Side-chain replacements in a minibinder against a DUF3006 domain-containing protein

A lone tryptophan marks the binding site on the DUF3006 domain-containing protein from Shouchella clausii, where a group of strands meets a helix rich in lysine and arginine. The binder has 92 residues. All structures here are computed, and each effect on binding reflects a prediction model's assessment of the interface, not a measurement.

Target sequence: MIIKAVIDRVEDGIATISIKDKGTEYEIEKSQLPTGAIVGDWLLVEIVGSKIGKIELDKDETIAVEKRIREKRARLNTNKSKYKK

Starting binder sequence: PSEEERDFKMLEEFVKFLGRQSPLFNFYGKRAIEEARENGGDLAEAAELLYLLSEDFEDEEYSEEIKERIKEIRKEFKEIKEKRERLERENQ

Here is the predicted structure of the unmutated complex.
């Protein structure tokens, strides 16, 4: 089974990833992350039984999420240009 | 504690709750609050961003109890935003 996750934080060689299903967080070793993965990147995570298998960068999801967040922030900035000020 | 600090704490508790439901919200919600705290920041802007981020919950299936809590929290984001904007106008 392949699911999407986001790298939430990396501390002391431990990466915490957040998984879409019920907000479950997993702690894994930083070395298990794909090369070049950083906080905020999305991942394709293989689940085999109850164990984490292969982890790959989900570049398409990372780009899509960044665009969606940028669009939400743009809506915010448009509101700040109110003539009330 | 100041009224502003109480509002920050309220937003933090809401982000903690919603973040358990959505990894995207957990990541970006925490950072929206952090930005507001670090820069003497615009709490109204943070609350509005949290409101916009929480739009994604409307399209997902949750228990009725969780759906009701989400609606309450989204309403609180909007109320905090409006309160802080009003206070800013009154200080002009």
């Amino acid at each position: 089974m392949i699911i999407k996750a986001v790298i939430d934080r990396v501390e002391d060689g431990i990466a915490t990833i957040s998984i879409k299903d019920k907000g479950t967080e997993y702690e894994i070793e930083k070395s298990q992350l794909p090369t070049g993965a950083i906080v905020g990147d999305w991942l394709l995570v293989e689940i085999v039984g109850s164990k984490i298998g292969k982890i790959e960068l989900d570049k398409d999801e990372t780009i899509a999420v960044e665009k969606r967040i940028r669009e939400k922030r743009a809506r915010l900035n448009t509101n700040k240009s109110k003539y009330k000020k | 504690p100041s009224e502003e600090e109480r509002d920050f704490k309220m937003l933090e508790e809401f982000v903690k709750f919603l973040g358990r439901q959505s990894p995207l919200f957990n990541f970006y919600g925490k950072r929206a609050i952090e930005e507001a705290r670090e820069n003497g920041g615009d709490l109204a802007e943070a609350a509005e961003l949290l409101y916009l981020l929480s739009e994604d919950f409307e399209d997902e299936e949750y228990s009725e109890e969780i759906k009701e809590r989400i609606k309450e929290i989204r309403k609180e984001f909007k109320e905090i935003k409006e309160k802080r904007e009003r206070l800013e106008r009154e200080n002009q």

Each design is compared with its parent, the best binder so far, which at first is the starting sequence. All replacements are in the binder.

Design 1 is Lys30Tyr/Glu55Trp. Lys30, in binder helix 2, forms a salt bridge with target Asp8 close to Arg9, and Glu55, in helix 3, pairs with target Lys72 and Arg75. The change is predicted to be strongly deleterious. The binder cannot be placed reliably, perhaps because aromatic rings cannot replace these charge pairs.

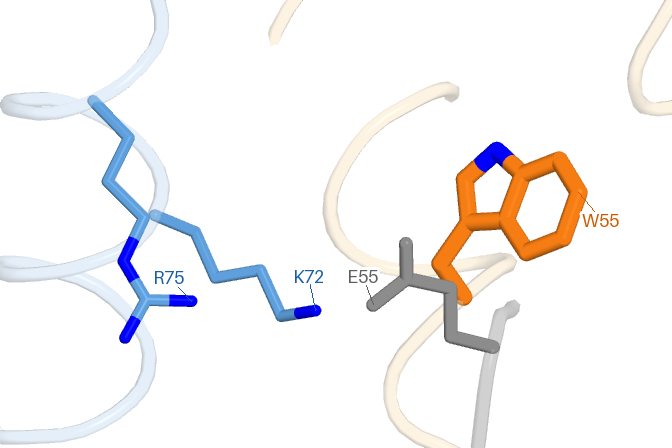
Glu55Trp beside target Lys72 and Arg75, with the old side chain gray, the new one orange and target residues blue. The close-ups each come from a single predicted structure, whose polar contacts are dashed; the text follows the consensus of the predictions, so the two can differ.

In design 2, Asn26Ser/Glu48Tyr, the original Asn26 grazes target Asp8, Ser18 and Glu25, while Glu48 lies against target Leu76 and hydrogen-bonds to Asn79. The predicted effect is highly deleterious. Ser26 makes no lasting contact, and Tyr48 meets both partners without the hydrogen bond, whose loss may contribute.

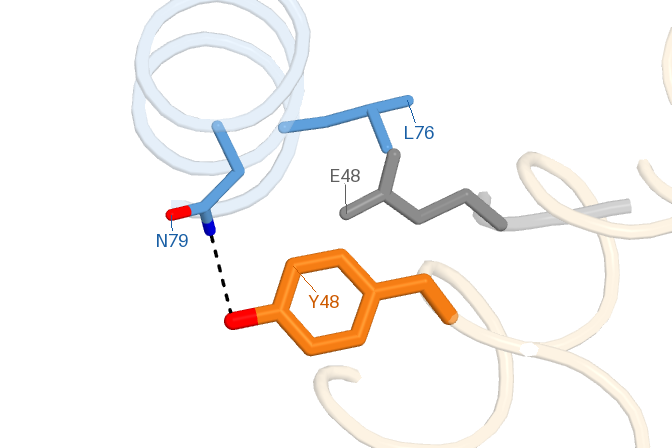
Glu48Tyr with target Leu76 and Asn79.

Design 3, Leu24Trp/Leu52Met, changes two leucines. Leu24 rests on target Trp42 and Val65; Leu52 contacts target Lys72, Arg75 and Leu76, with a backbone hydrogen bond to Lys72. The pair is predicted to be severely deleterious. No dependable pose emerges, and the larger or longer side chains may fit poorly.

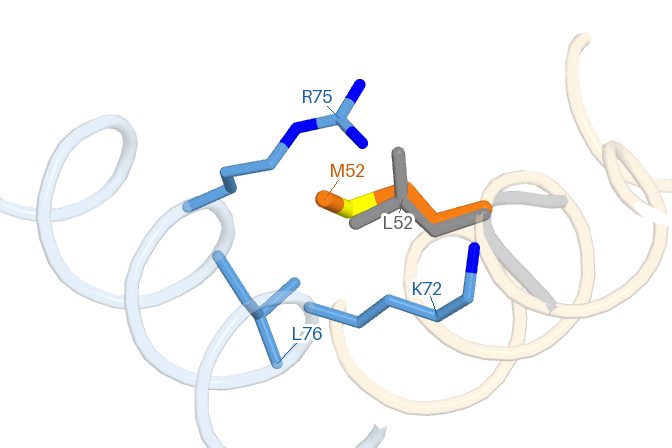
Leu52Met laid onto the parent's pose, with target Lys72, Arg75 and Leu76.

Design 4 carries Leu49Met/Leu53Gln in helix 3, where Leu49 sits against target Arg73 and Leu76, and Leu53 brushes target Ile69 and Lys72. It is computed to be strongly deleterious. Met49 contacts target Lys72 and Leu76, and Gln53 meets Ile69, so the contacts offer no clear explanation.

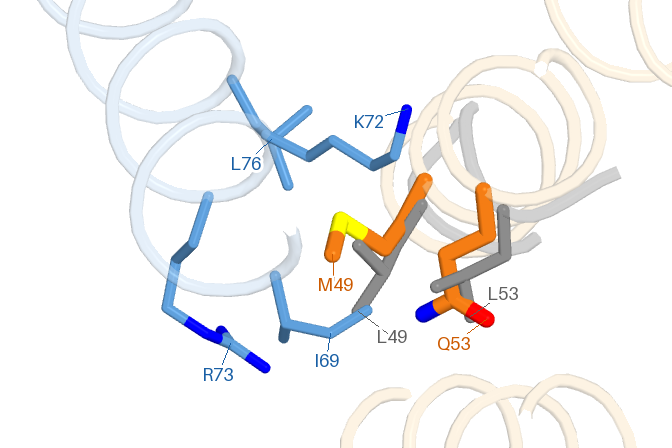
Leu49Met/Leu53Gln with target Ile69, Lys72, Arg73 and Leu76.

Pro23Trp/Phe27His, design 5, alters helix 2. Pro23 lies on target Ser18, Ile19 and Lys20, and Phe27 covers target Asp8, Val39 and Gly40. A large deleterious effect is predicted. The binding mode becomes uncertain, possibly because tryptophan crowds a compact site and histidine supplies less nonpolar surface.

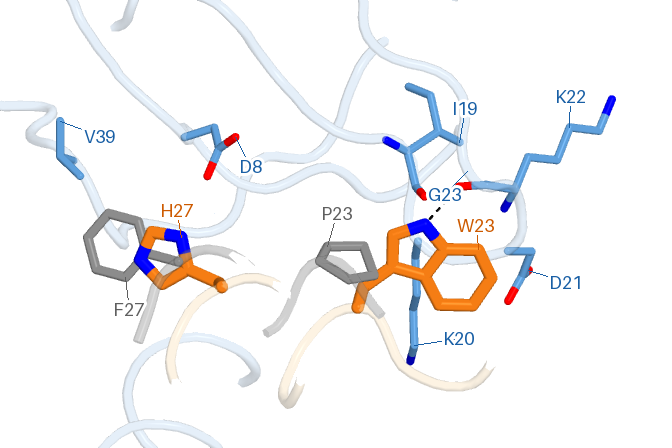
Pro23Trp/Phe27His with target Asp8, Ile19 through Gly23, and Val39.

Design 6 is Arg31Val/Glu55Asp. Arg31 hydrogen-bonds to the backbone of target Asp8, and Glu55 bridges target Lys72 and Arg75. The replacements are predicted to be highly deleterious, leaving no reliable pose. Valine has no side-chain donor, and aspartate keeps the charge but may lack the reach.

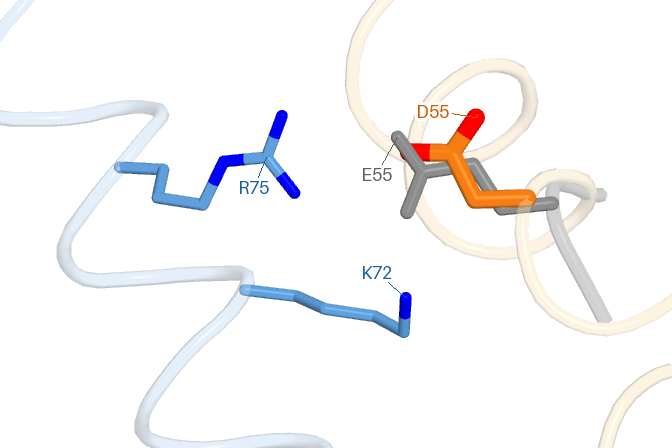
Glu55Asp with target Lys72 and Arg75.

Design 7, Arg31His/Asp56Thr, changes the same arginine along with Asp56, which pairs with target Arg68 and Lys72. The prediction is strongly deleterious. Docking is uncertain, plausibly because histidine is shorter than arginine and threonine is uncharged.

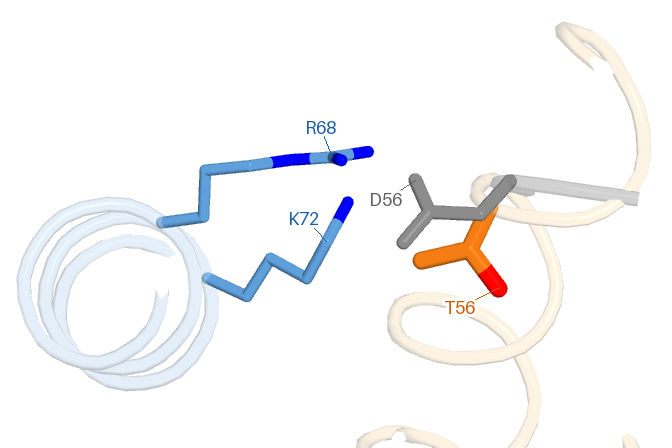
Asp56Thr with target Arg68 and Lys72.

In design 8, Arg31Tyr/Leu49Ile replaces the donor to target Asp8 and the leucine against target Arg73 and Leu76. This is predicted to be severely deleterious. Without a trustworthy pose, the loss of arginine cannot be separated from the different branching of isoleucine.

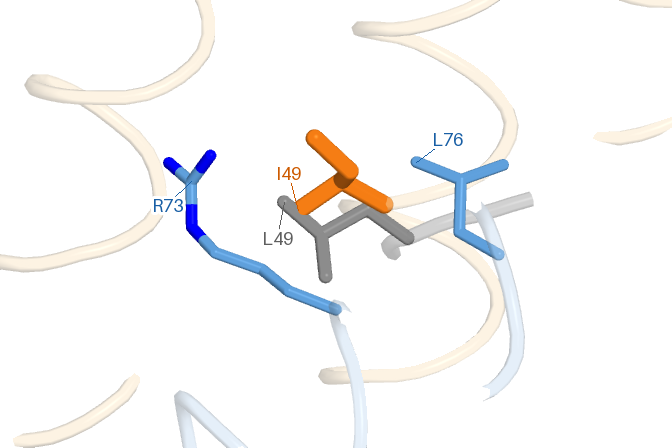
Leu49Ile with target Arg73 and Leu76.

Design 9, Asn26Phe/Glu55Gln, changes the asparagine skimming target Asp8, Ser18 and Glu25 and the glutamate paired with target Lys72 and Arg75. The computed effect is strongly deleterious, and the binder's placement is unresolved. Glutamine has nearly the shape of glutamate, suggesting that charge matters, although the added ring could also be responsible.

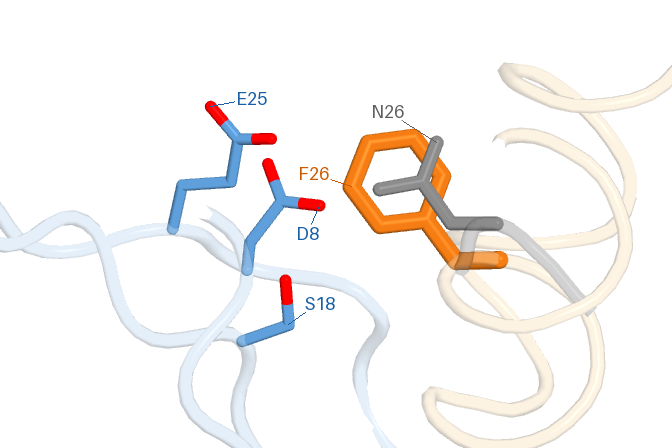
Asn26Phe with target Asp8, Ser18 and Glu25.

Design 10 is Gln21Leu/Pro23Ala. Gln21, in helix 1, has no consistent contact, and Pro23 lies on target Ser18, Ile19 and Lys20. The pair is predicted to be beneficial. Leu21 grazes target Lys20, Asp21 and Lys22, while Ala23 contacts target Ser18 and Lys20 and gains a backbone-to-backbone hydrogen bond with Lys20. Unlike proline, alanine has a backbone NH to donate, which may explain the gain, though Leu21 could contribute. This design becomes the parent.

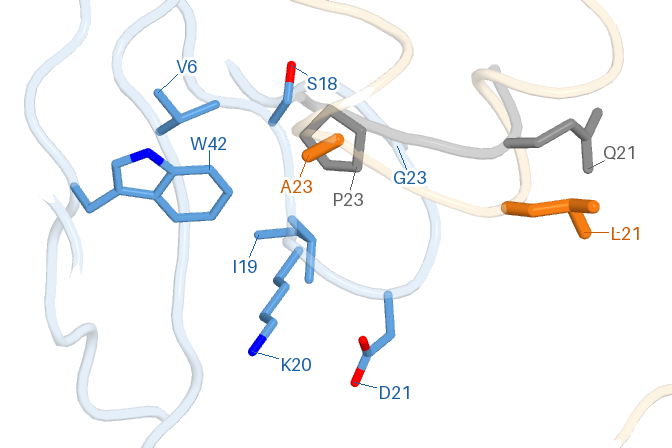
Gln21Leu/Pro23Ala with target Val6, Ser18 through Asp21, Gly23 and Trp42.

Design 11, Leu24Glu/Asp56Glu, changes the leucine on target Trp42 and Val65 and the aspartate paired with target Arg68 and Lys72. A beneficial effect is predicted. Glu24 keeps both packing partners and forms a salt bridge with Arg68; Glu56 has no stable contact, and binder Leu53 eases off Lys72. The methylenes of Glu24 probably preserve nonpolar contact while its carboxylate takes over the pairing with Arg68. Both replacements are carried into the new parent.

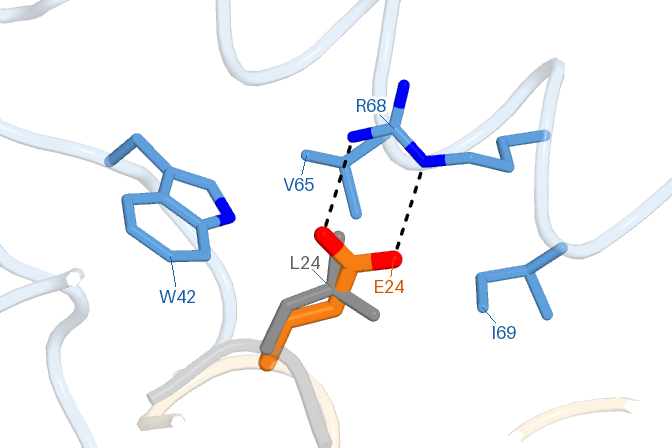
Leu24Glu with target Trp42, Val65, Arg68 and Ile69.

In design 12, Leu21Gln/Leu53Asp, both leucines start with light contacts, Leu21 to the target's Lys20–Lys22 loop and Leu53 to target Ile69 and Lys72. The result is predicted to be highly deleterious. Gln21 brushes only target Asp21, and binder Arg20 gains a backbone hydrogen bond with target Gly23. Asp53 forms a salt bridge with Lys72, but binder Leu52 and Glu55 lose their hold on that lysine, suggesting that the new pair competes with existing contacts.

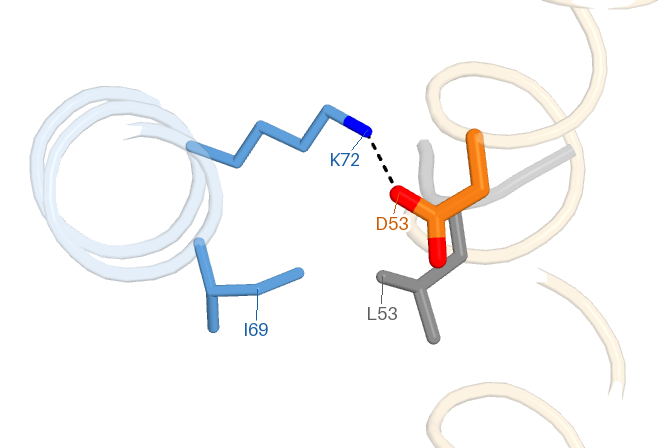
Leu53Asp with target Ile69 and Lys72.

Design 13 is Glu34Arg/Leu49Trp. Glu34 has no persistent contact, and Leu49 in this parent touches target Lys72, Arg73 and Leu76. The change is predicted to be neutral, and the parent is retained. Arg34 remains unengaged, while Trp49 adds target Ile69. Target Arg73 switches from binder Glu35 to Glu45, and binder Leu52 loses packing against Lys72 and Arg75, so gains and losses may cancel.

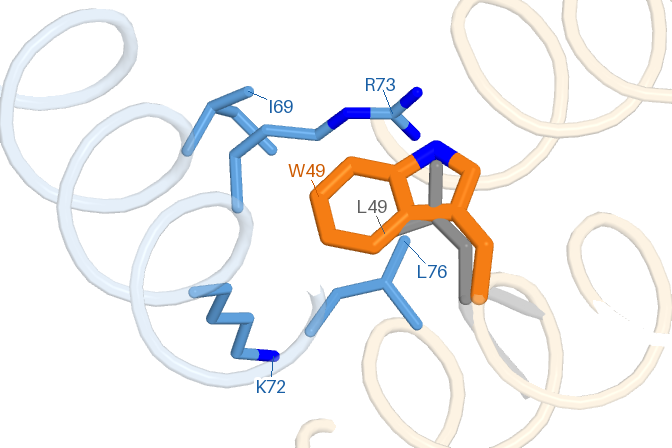
Leu49Trp with target Ile69, Lys72, Arg73 and Leu76.

Leu21Ser/Glu48Leu, design 14, replaces the leucine beside the target loop and the glutamate contacting target Leu76 and Asn79. It is predicted to be strongly deleterious. Ser21 still skims the loop, Leu48 keeps Leu76, and binder Leu53 gains packing against target Lys72. The lost hydrogen bond to Asn79, or reduced nonpolar surface at position 21, may be the cost.

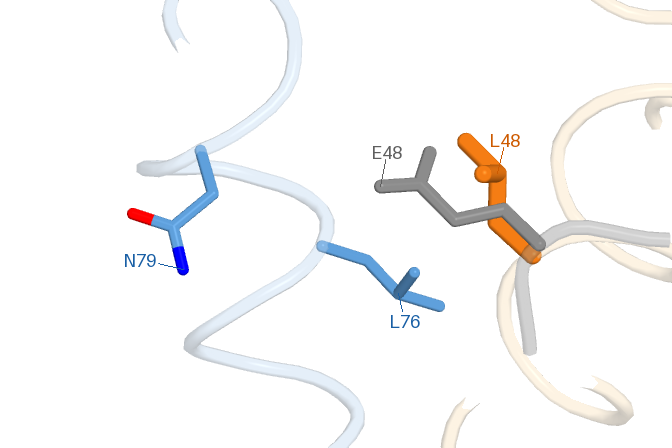
Glu48Leu with target Leu76 and Asn79.

Design 15 carries Ala23Leu/Glu24Phe. Ala23 sits against target Ser18 and Lys20, and Glu24 engages target Trp42, Val65 and Arg68. A severely deleterious effect is computed, with no settled pose. Extra bulk may obstruct the close backbone approach, and phenylalanine cannot form the salt bridge.

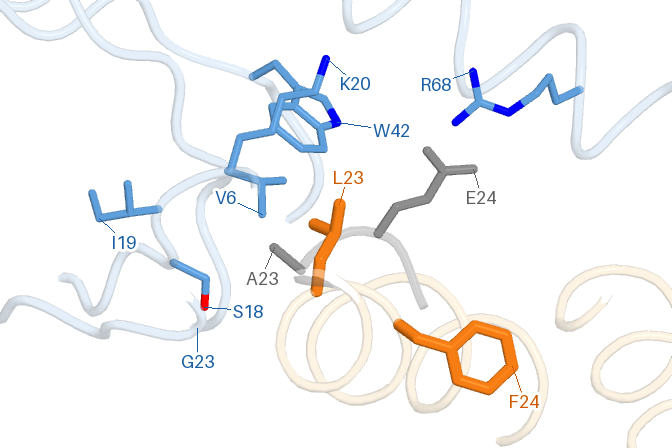
Ala23Leu/Glu24Phe with target Val6, Ser18 through Lys20, Gly23, Trp42 and Arg68.

Design 16, Phe27Leu/Leu49Glu, changes the ring over target Asp8, Val39 and Gly40 and the leucine against target Lys72, Arg73 and Leu76. The pair is predicted to be highly deleterious. Glu49 contacts Leu76 and pairs with Arg73, but Leu27 only grazes target Val6, Asp8 and Gly40. Binder Arg31 loses both the hydrogen bond and the salt bridge it makes with Asp8 in the parent, hinting that the ring supports this patch.

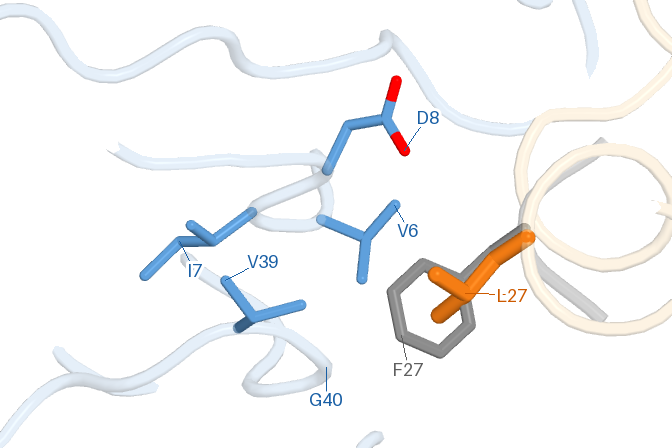
Phe27Leu with target Val6, Ile7, Asp8, Val39 and Gly40.

In design 17, Arg20Asp/Glu48Arg, the original Arg20 brushes target Lys22 and Gly23, and Glu48 contacts target Leu76 and Asn79. The predicted effect is deleterious. Asp20 keeps the light contacts, while Arg48 retains Leu76 but loses the bond to Asn79. That loss, or positive charge beside a basic helix, may account for the decline.

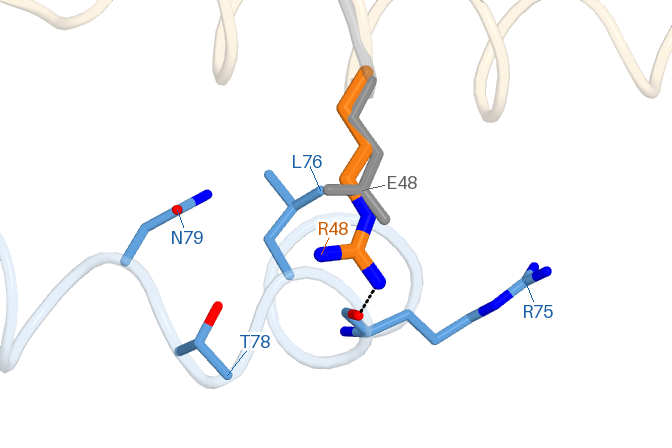
Glu48Arg with target Arg75, Leu76, Thr78 and Asn79.

Design 18 is Glu24Trp/Lys30Ser. Glu24 lies on target Trp42 and Val65 and pairs with Arg68, while Lys30 pairs with target Asp8. The replacements are predicted to be strongly deleterious. The complex is poorly defined, plausibly because neither new residue can form a salt bridge.

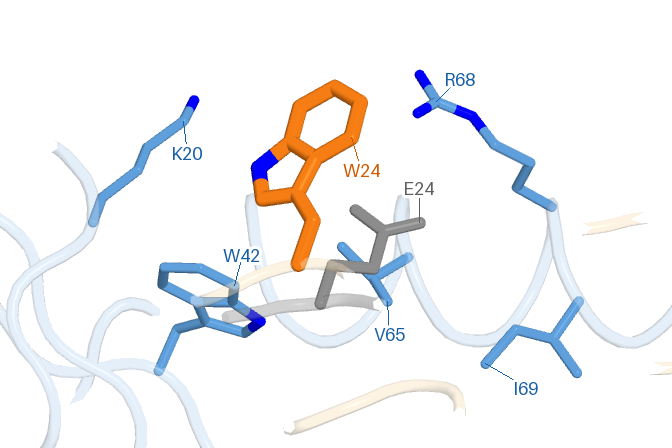
Glu24Trp with target Lys20, Trp42, Val65, Arg68 and Ile69.

Design 19, Arg31Leu/Glu55Lys, replaces the arginine holding target Asp8 and the glutamate bridging target Lys72 and Arg75. A large deleterious effect is predicted, and no reliable arrangement is found. Leucine lacks arginine's polar group, and lysine is probably repelled by the basic helix.

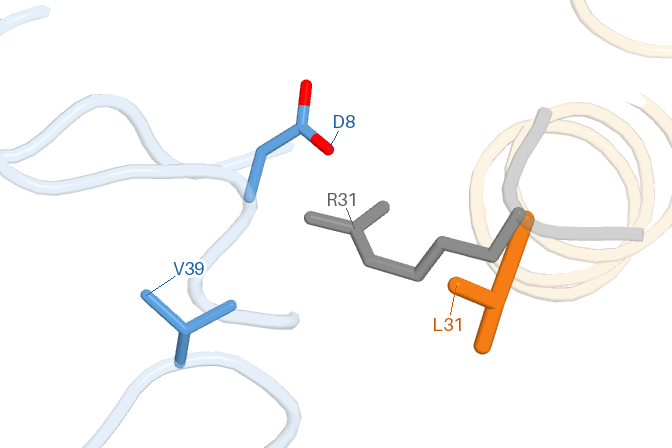
Arg31Leu with target Asp8 and Val39.

The best binder overall is design 11, which carries Gln21Leu/Pro23Ala/Leu24Glu/Asp56Glu. Together these replacements are predicted to be strongly beneficial relative to the start, and the interface is modelled with confidence.

Final binder sequence: PSEEERDFKMLEEFVKFLGRLSAEFNFYGKRAIEEARENGGDLAEAAELLYLLSEEFEDEEYSEEIKERIKEIRKEFKEIKEKRERLERENQ

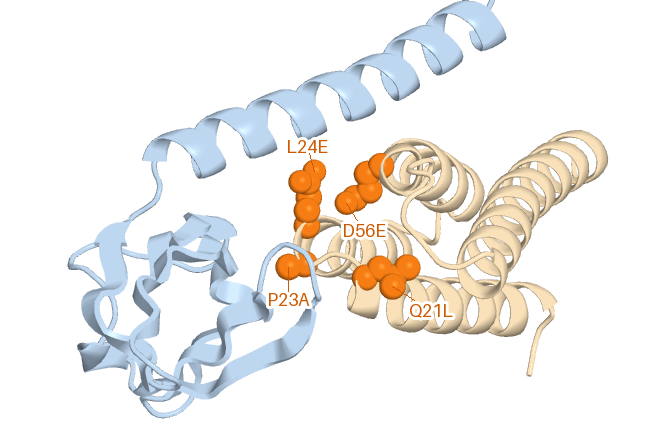
The final complex, with the target pale blue, the binder pale orange and side chains that differ from the start as orange spheres.

On binder helix 2, the predictions favor a small residue with a free backbone NH at position 23, beside target Lys20, and glutamate at 24, where it reaches target Trp42, Val65 and Arg68. They also favor keeping aromatic Phe27 and basic Lys30 and Arg31 around target Asp8, with leucine at 21 in helix 1. On helix 3, they favor nonpolar side chains at 49, 52 and 53 along the target helix, glutamate at 48 for target Asn79, and glutamate at 55 for target Lys72 and Arg75. Position 49 appears to have room for tryptophan.

The predictions disfavor bulky residues at 23, aromatic rings at 24, loss of the charges at 30, 31, 48 and 55, and new salt bridges that come at the expense of established contacts. Because every design changes two residues, these preferences for individual positions remain inferences.